Minibinder recognition of the myosin-VIIb MyTH4 domain

The binder covers a mixed surface on the MyTH4 domain of human unconventional myosin-VIIb: a strand, a helix bearing both hydrophobic and charged side chains, and the neighbouring loops. A 93-residue helical minibinder, it meets this surface mainly through its helices 1 and 5. All structures and binding effects described here come from computational prediction, and none from experiment.

Target sequence: EAAEQNVSRICHKIYFPNDTSEMLEVVANTRVRDVCDSIATRLQLASWEGCSLFIKISDKVISQKEGDFFFDSLREVSDWVKKNKPQKEGAPVTLPYQVYFMRKLWL

Starting binder: NRTAVAMADLANALTEERLSKRRIRRAADDVEREMRSGSGAEFFAGEGGAEDAREMRRLLREIRRLLRRPLDDVRLDLHDIRLDIVDIMRRNQ

Each variant is compared with the parent, the best design so far, and its substitutions carry forward only if it becomes the new parent. Residues belong to the binder unless marked as the target's.

1. N12I/E17W/V86W ranks far worse than the starting design. In the parent, N12 on helix 1 hydrogen-bonds to the backbone of target C11, loop residue E17 grazes target K13, and V86 on helix 5 rests against target I10, A28 and F71. The variant cannot be placed reliably on the target. Tryptophan may be too bulky for the valine's site, but any of the substitutions could be responsible.

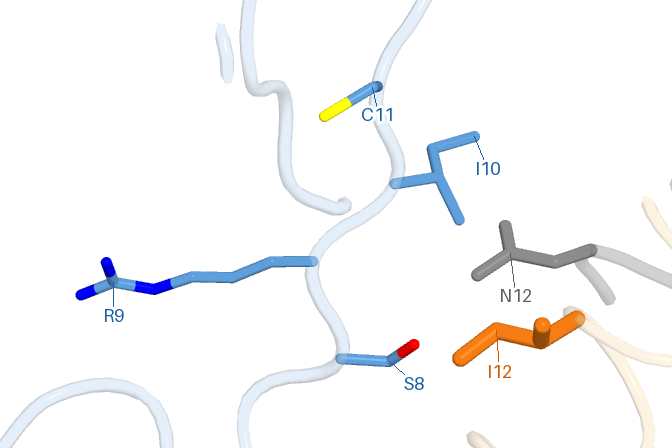
N12I beside target S8, R9, I10 and C11, with the old side chain gray, the new one orange and target residues blue. Only one of the repeated predictions is pictured each time, with dashes for its possible hydrogen bonds; some don't hold up in repeat predictions, and the text doesn't count them.

2. D87E/R90L/N92H is predicted to weaken binding. Near the end of helix 5, D87 forms a salt bridge with target R75, while R90 pairs with target D72 and lies against target A28, N29 and F69. N92 makes no lasting contact. Leucine cannot keep the arginine's salt bridge, a plausible cost, although no dependable binding arrangement emerges to confirm it.

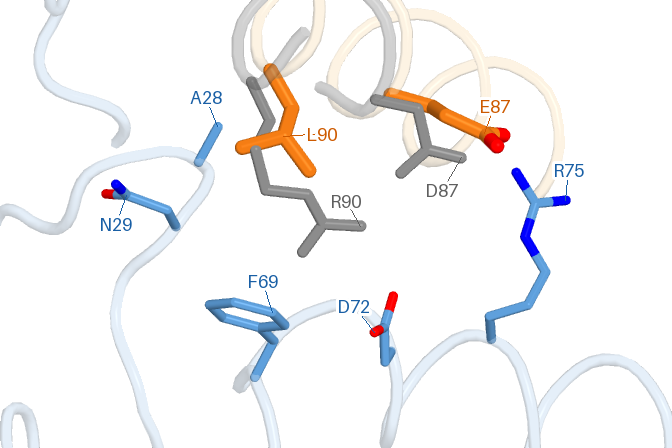
R90L and D87E with target A28, N29, F69, D72 and R75.

3. N1Y/A11L/V86L is inferior by the score, and its position on the target is uncertain. Of the replaced residues, only V86 holds steady contacts. Its site beside target I10, A28 and F71 may not accept even the modestly larger leucine, though that substitution is not isolated.

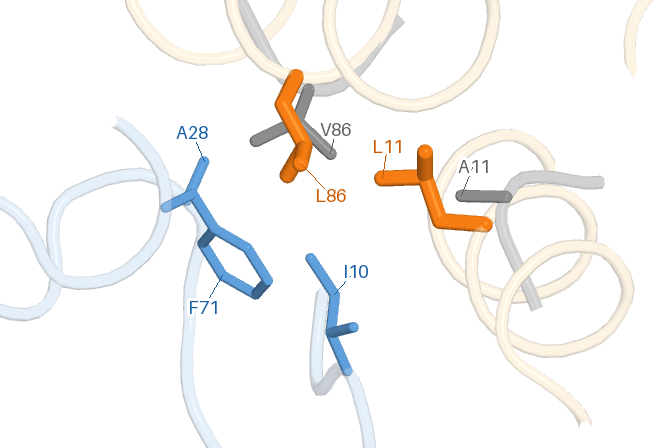
V86L and A11L with target I10, A28 and F71.

4. N12M/R90V ranks worse, again without a trustworthy model of the complex. Methionine lacks the amide with which N12 can bond to the backbone of target C11, and valine has neither the reach nor the charge to pair with target D72. Either loss could explain the result.

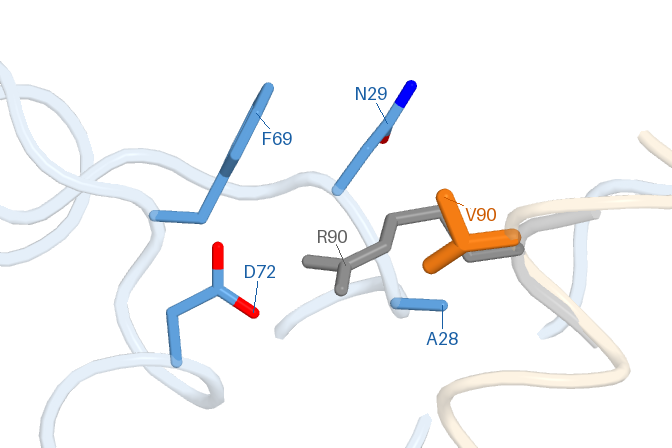
R90V with target A28, N29, F69 and D72.

5. With E16V/D84Y/Q93L, predicted binding weakens. On helix 5, Y84 hydrogen-bonds to target R75 and leans against it, replacing the salt bridge of D84. Terminal L93 settles on target N29, V16 stays unengaged, and H79 loses contact with target Y97. The added packing apparently fails to repay these losses.

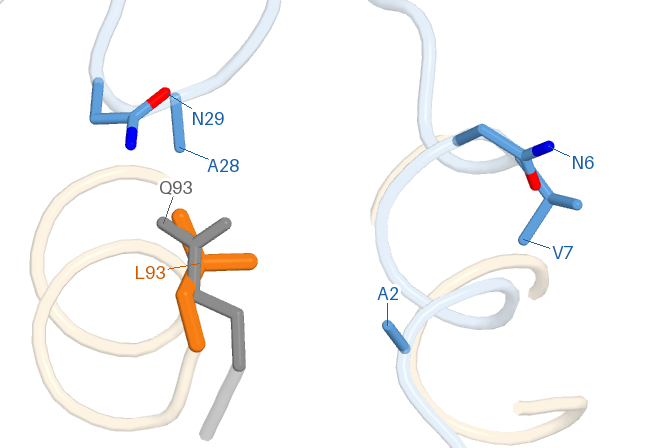
Q93L with target N6, V7, A28 and N29.

6. A11I/T15L/M89L ranks far better and becomes the parent. Previously idle positions on helix 1 join the interface: I11 meets target I10, and L15 lies against target H12 and L95. On helix 5, position 89 shifts from target I10 to target A28, and H79 gains contact with target L74. Broader hydrophobic cover of the target strand is a likely reason, though the credit belongs to the set.

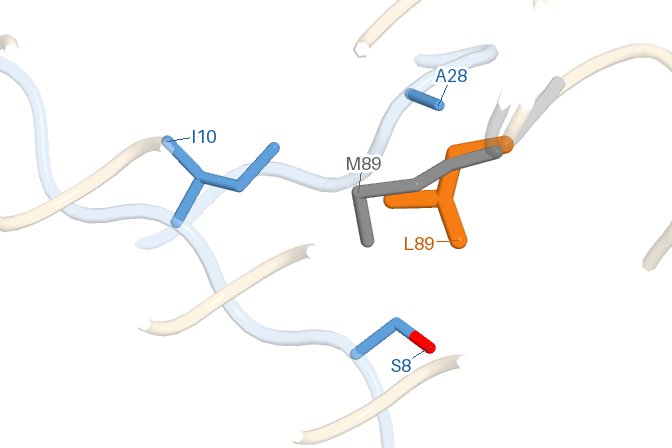
M89L with target S8, I10 and A28.

7. D72E/R75I is slightly superior by the score and is carried forward. Early in helix 5, binder R75 hydrogen-bonds to the backbone of target P92 and T94; isoleucine instead presses on target V93 and P96. E72, like the aspartate before it, only skims this loop. A branched hydrocarbon suits these nonpolar neighbours, which may account for the small gain.

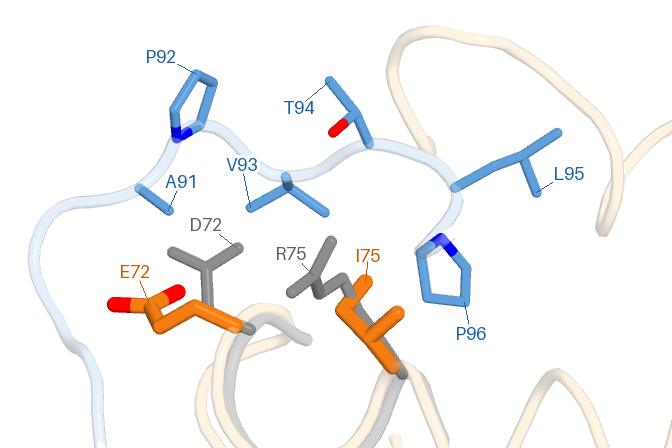
R75I and D72E beside the target loop from A91 to P96.

8. I75R/R82M ranks about level with the parent and is not kept. The restored arginine bonds to the backbone of target V93 and stretches along target V93, T94 and L95. M82 reaches target F71, whereas R82 only brushes target L95 and Y97. Either the effects offset each other or both are small.

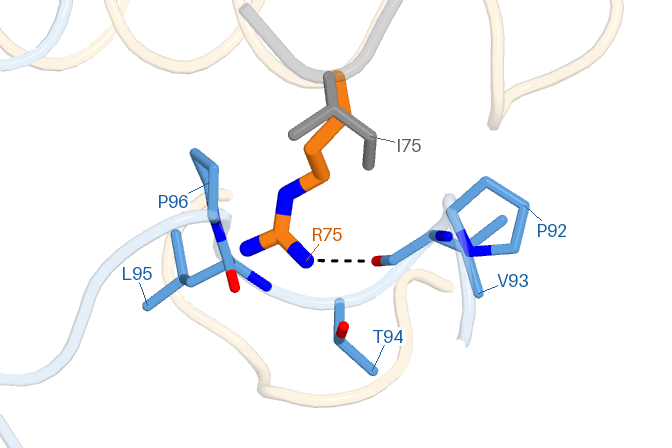
I75R beside the target loop from P92 to P96.

9. V5D/H79I/Q93R is predicted to weaken binding greatly. H79, in the middle of helix 5, hydrogen-bonds to the backbone of target L74 and nestles among target L74, V77, P96 and Y97. Isoleucine cannot make that bond and touches target L95 and P96 instead. New hydrogen bonds, from D5 to target S8 and from R93 to the backbone of target E4 and Q5, do not compensate. Loss of the histidine's fit is the likeliest cause.

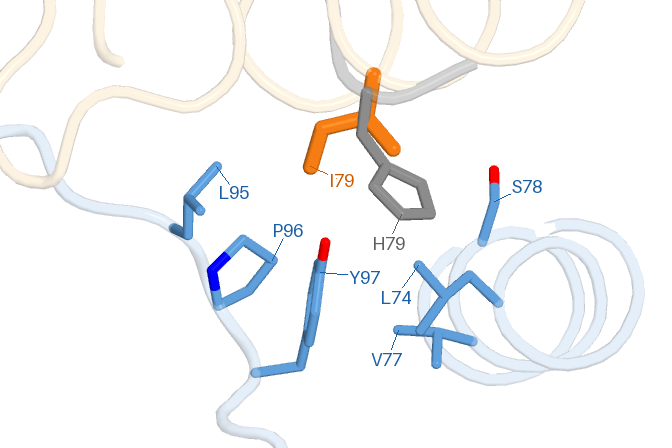
H79I with target L74, V77, L95, P96 and Y97.

10. L71I/L83S leaves the ranking essentially unchanged, and the parent stays. Either residue at 71 contacts target V93. Serine at 83 gives up the leucine's packing against target F71 and L74 but keeps its contacts with target R75, including a backbone hydrogen bond. L15 and R82 now reach target F71, perhaps making up the difference.

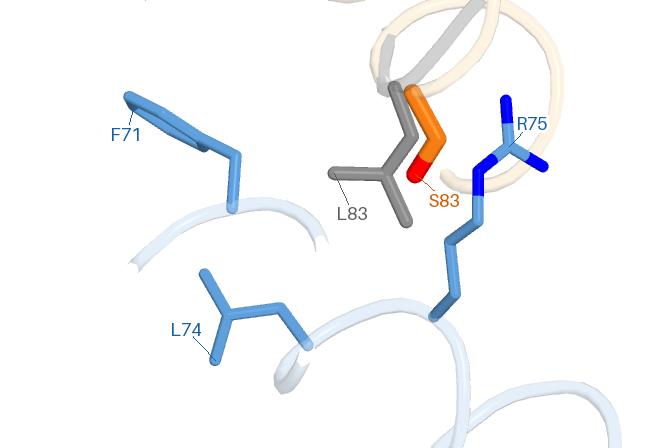
L83S with target F71, L74 and R75.

11. A4N/I75V/H79Y is far inferior by the score. N4 hydrogen-bonds to target S8, and the shorter V75 keeps target V93 but loses target P96. Y79 retains the bond to the backbone of target L74, yet also leaves target P96. Elsewhere, L83 loses its hydrogen bond to target R75. The larger ring may unsettle helix 5, but these modest changes only partly explain so large a drop.

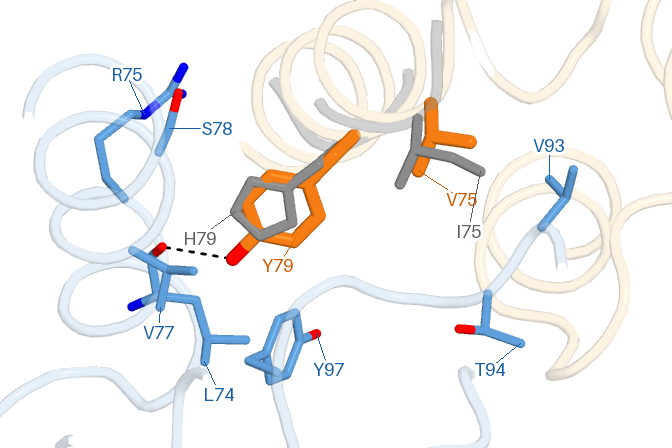
H79Y and I75V with target L74, V77, S78, V93 and Y97.

12. E72W/D84T/V86G ranks far worse, and no reliable complex is predicted. Threonine removes a charge that pairs with target R75. Glycine removes the side chain lying against target A28 and F71, and it generally destabilizes helices. Tryptophan adds bulk where E72 scarcely reaches the target loop. Their contributions cannot be separated.

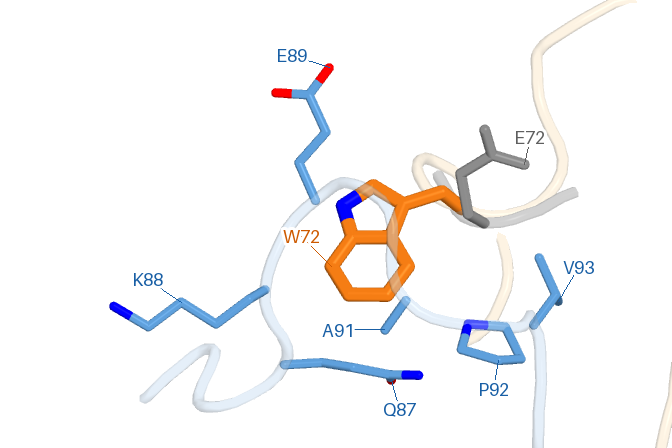
E72W with target K88, A91, P92 and V93.

13. For N1R/A8Y/I75W, the prediction is much weaker binding. Where A8 on helix 1 touches only target S8, tyrosine also covers target R9, I10 and V27 and bonds to the backbone of target A28. W75 adds target K88 to its neighbours, and R1 stays free. Meanwhile H79 loses its hold on target L74, suggesting that the large rings gain contacts at the expense of the central fit.

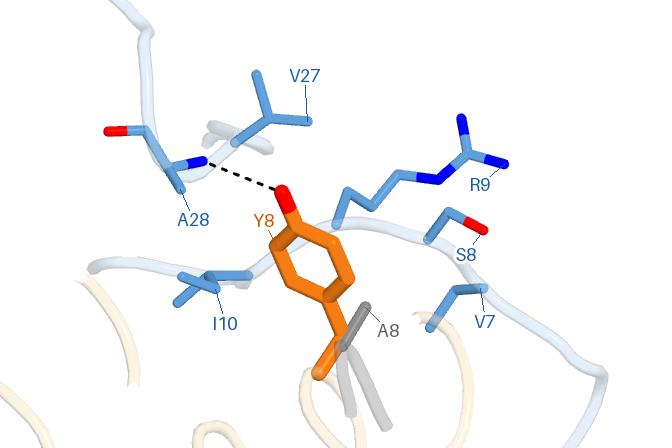
A8Y with target S8, R9, I10, V27 and A28.

14. L89M/Q93S is roughly equivalent by the score and is not adopted. Methionine loosens the contact of L89 with target A28, while neither residue at 93 engages the target steadily. Since restoring M89 costs little here, the gain in variant 6 probably owes more to I11 and L15.

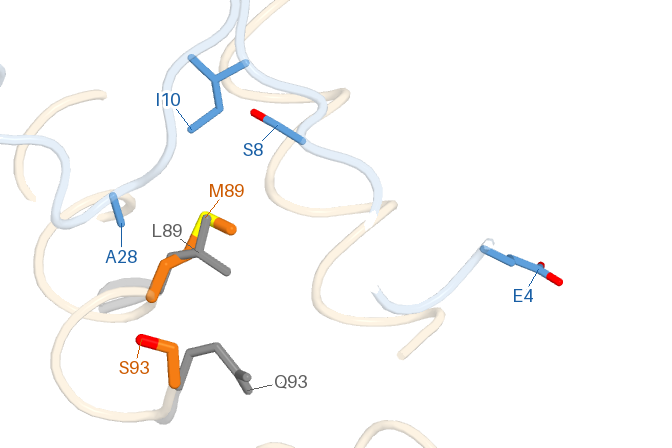
L89M and Q93S with target E4, S8, I10 and A28.

15. A4E/P70D/R82K is predicted to strengthen binding slightly, and becomes the parent. E4 on helix 1 rests against target S8, which alanine hardly reaches. D70, in the loop before helix 5, has no stable target partner, and K82 remains as marginal to target L95 and Y97 as the arginine. With some packing lost elsewhere, the contacts do not clearly explain the gain.

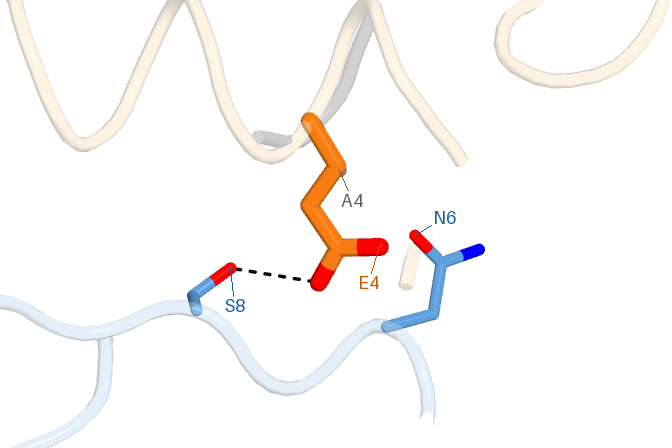
A4E with target N6 and S8.

16. E4A/D9E/L15M ranks worse. Local changes on helix 1 are mild: A4 makes a backbone hydrogen bond to target S8, E9 remains unengaged, and M15 touches target H12 as leucine does. Farther away, I75 loses target V93 and P96, so a shift in the binder's seating may be responsible.

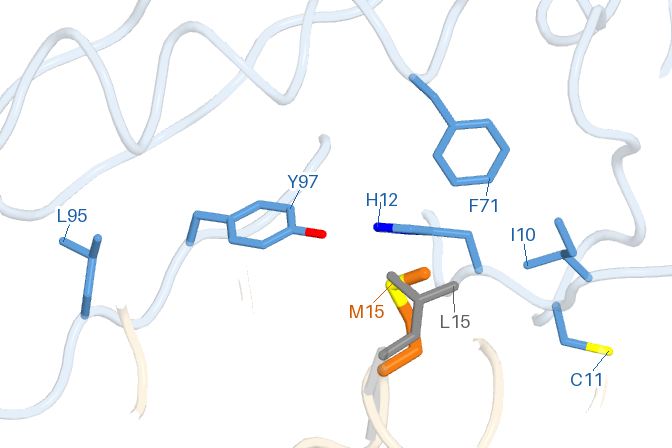
L15M with target I10, C11, H12 and L95.

17. E4A/A45S/E72D makes no appreciable difference to predicted binding, so the parent stands. Alanine withdraws to a glancing contact with target S8, S45 on helix 3 has no steady contact, and binder D72 settles against target V93. Glutamate therefore seems dispensable at both 4 and 72.

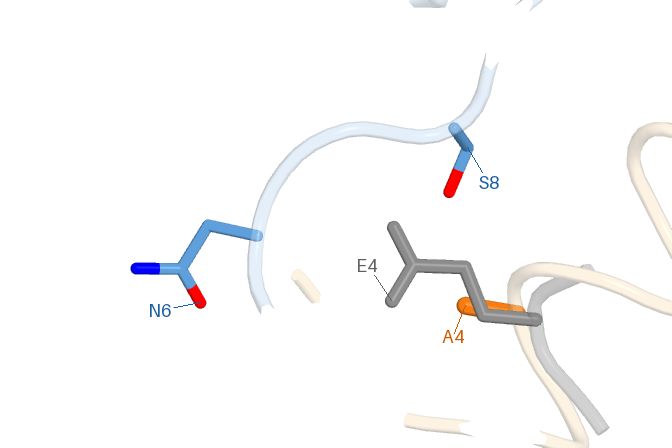
E4A with target N6 and S8.

18. E4A/L15V/K82Y proves far inferior by the score. The shorter V15 only grazes target H12. Y82 lies against target F71 and hydrogen-bonds to target Y97, while R90 loses target F69. Because variant 17 tolerates E4A, the likelier causes are valine's poor reach, tyrosine's bulk, or both.

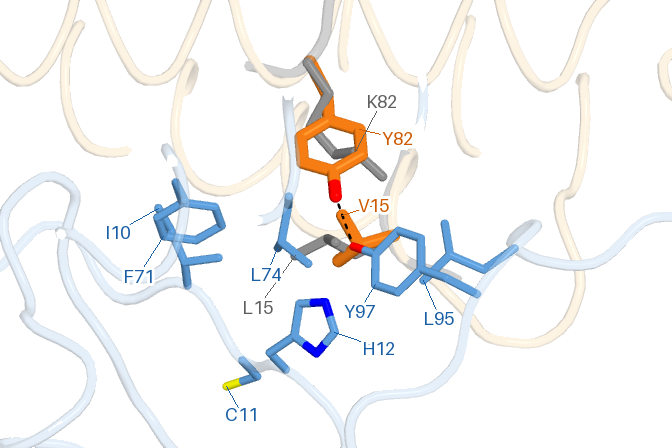
L15V and K82Y with target H12, F71, L95 and Y97.

19. E4A/I75R/R90Y ranks far worse. Arginine at 75 trades contact with target V93 and P96 for target L95. Y90 keeps only target N29, giving up the salt bridge to target D72, the backbone bond to target A28 and the packing against target A28 and F69. The other substitutions each appear in neutral variants, which points to R90Y without isolating it.

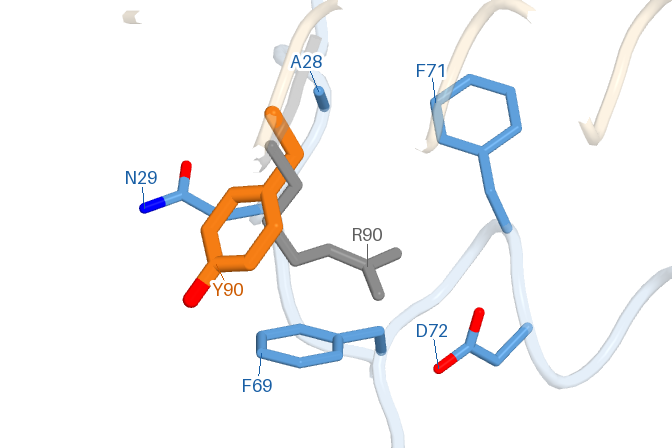
R90Y with target A28, N29, F69 and D72.

The best design overall is variant 15, which carries A4E/A11I/T15L/P70D/D72E/R75I/R82K/M89L. It ranks far better than the start, and its interface is predicted with confidence.

Final binder: NRTEVAMADLINALLEERLSKRRIRRAADDVEREMRSGSGAEFFAGEGGAEDAREMRRLLREIRRLLRRDLEDVILDLHDIKLDIVDILRRNQ

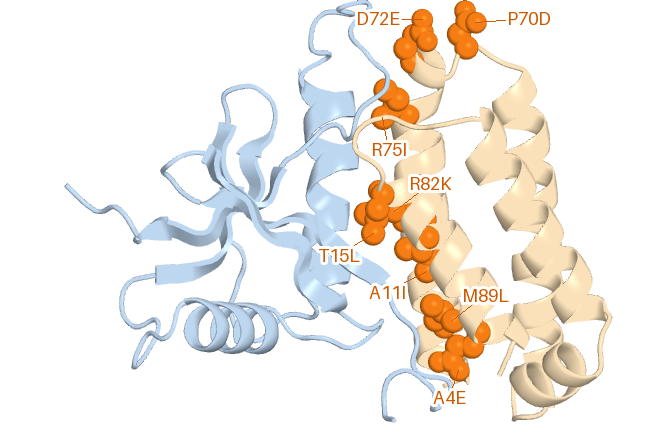
The final complex, with the target pale blue, the binder pale orange and side chains that differ from the start as orange spheres.

The predictions, all drawn from combined substitutions, favor medium-sized aliphatic side chains on helix 1: I11 against target I10 and L15 against target H12, with polar N12 bonding to the target backbone. On helix 5 they favor histidine at 79, bonded to the backbone of target L74, and compact valine at 86 beside target A28 and F71. Isoleucine at 75, facing target V93 and P96, has at most a slight advantage over arginine. Complementary charges complete the modelled interface: D84 and D87 with target R75, R90 with target D72, and the unvaried D80 with target K82.

Positions 4, 71, 72, 83 and 89 appear to allow some latitude. The predictions disfavor variants that remove the salt bridges, replace N12 or H79, resize V86 or shorten L15. Every variant that introduces tyrosine or tryptophan ranks worse, even where the ring makes new contacts.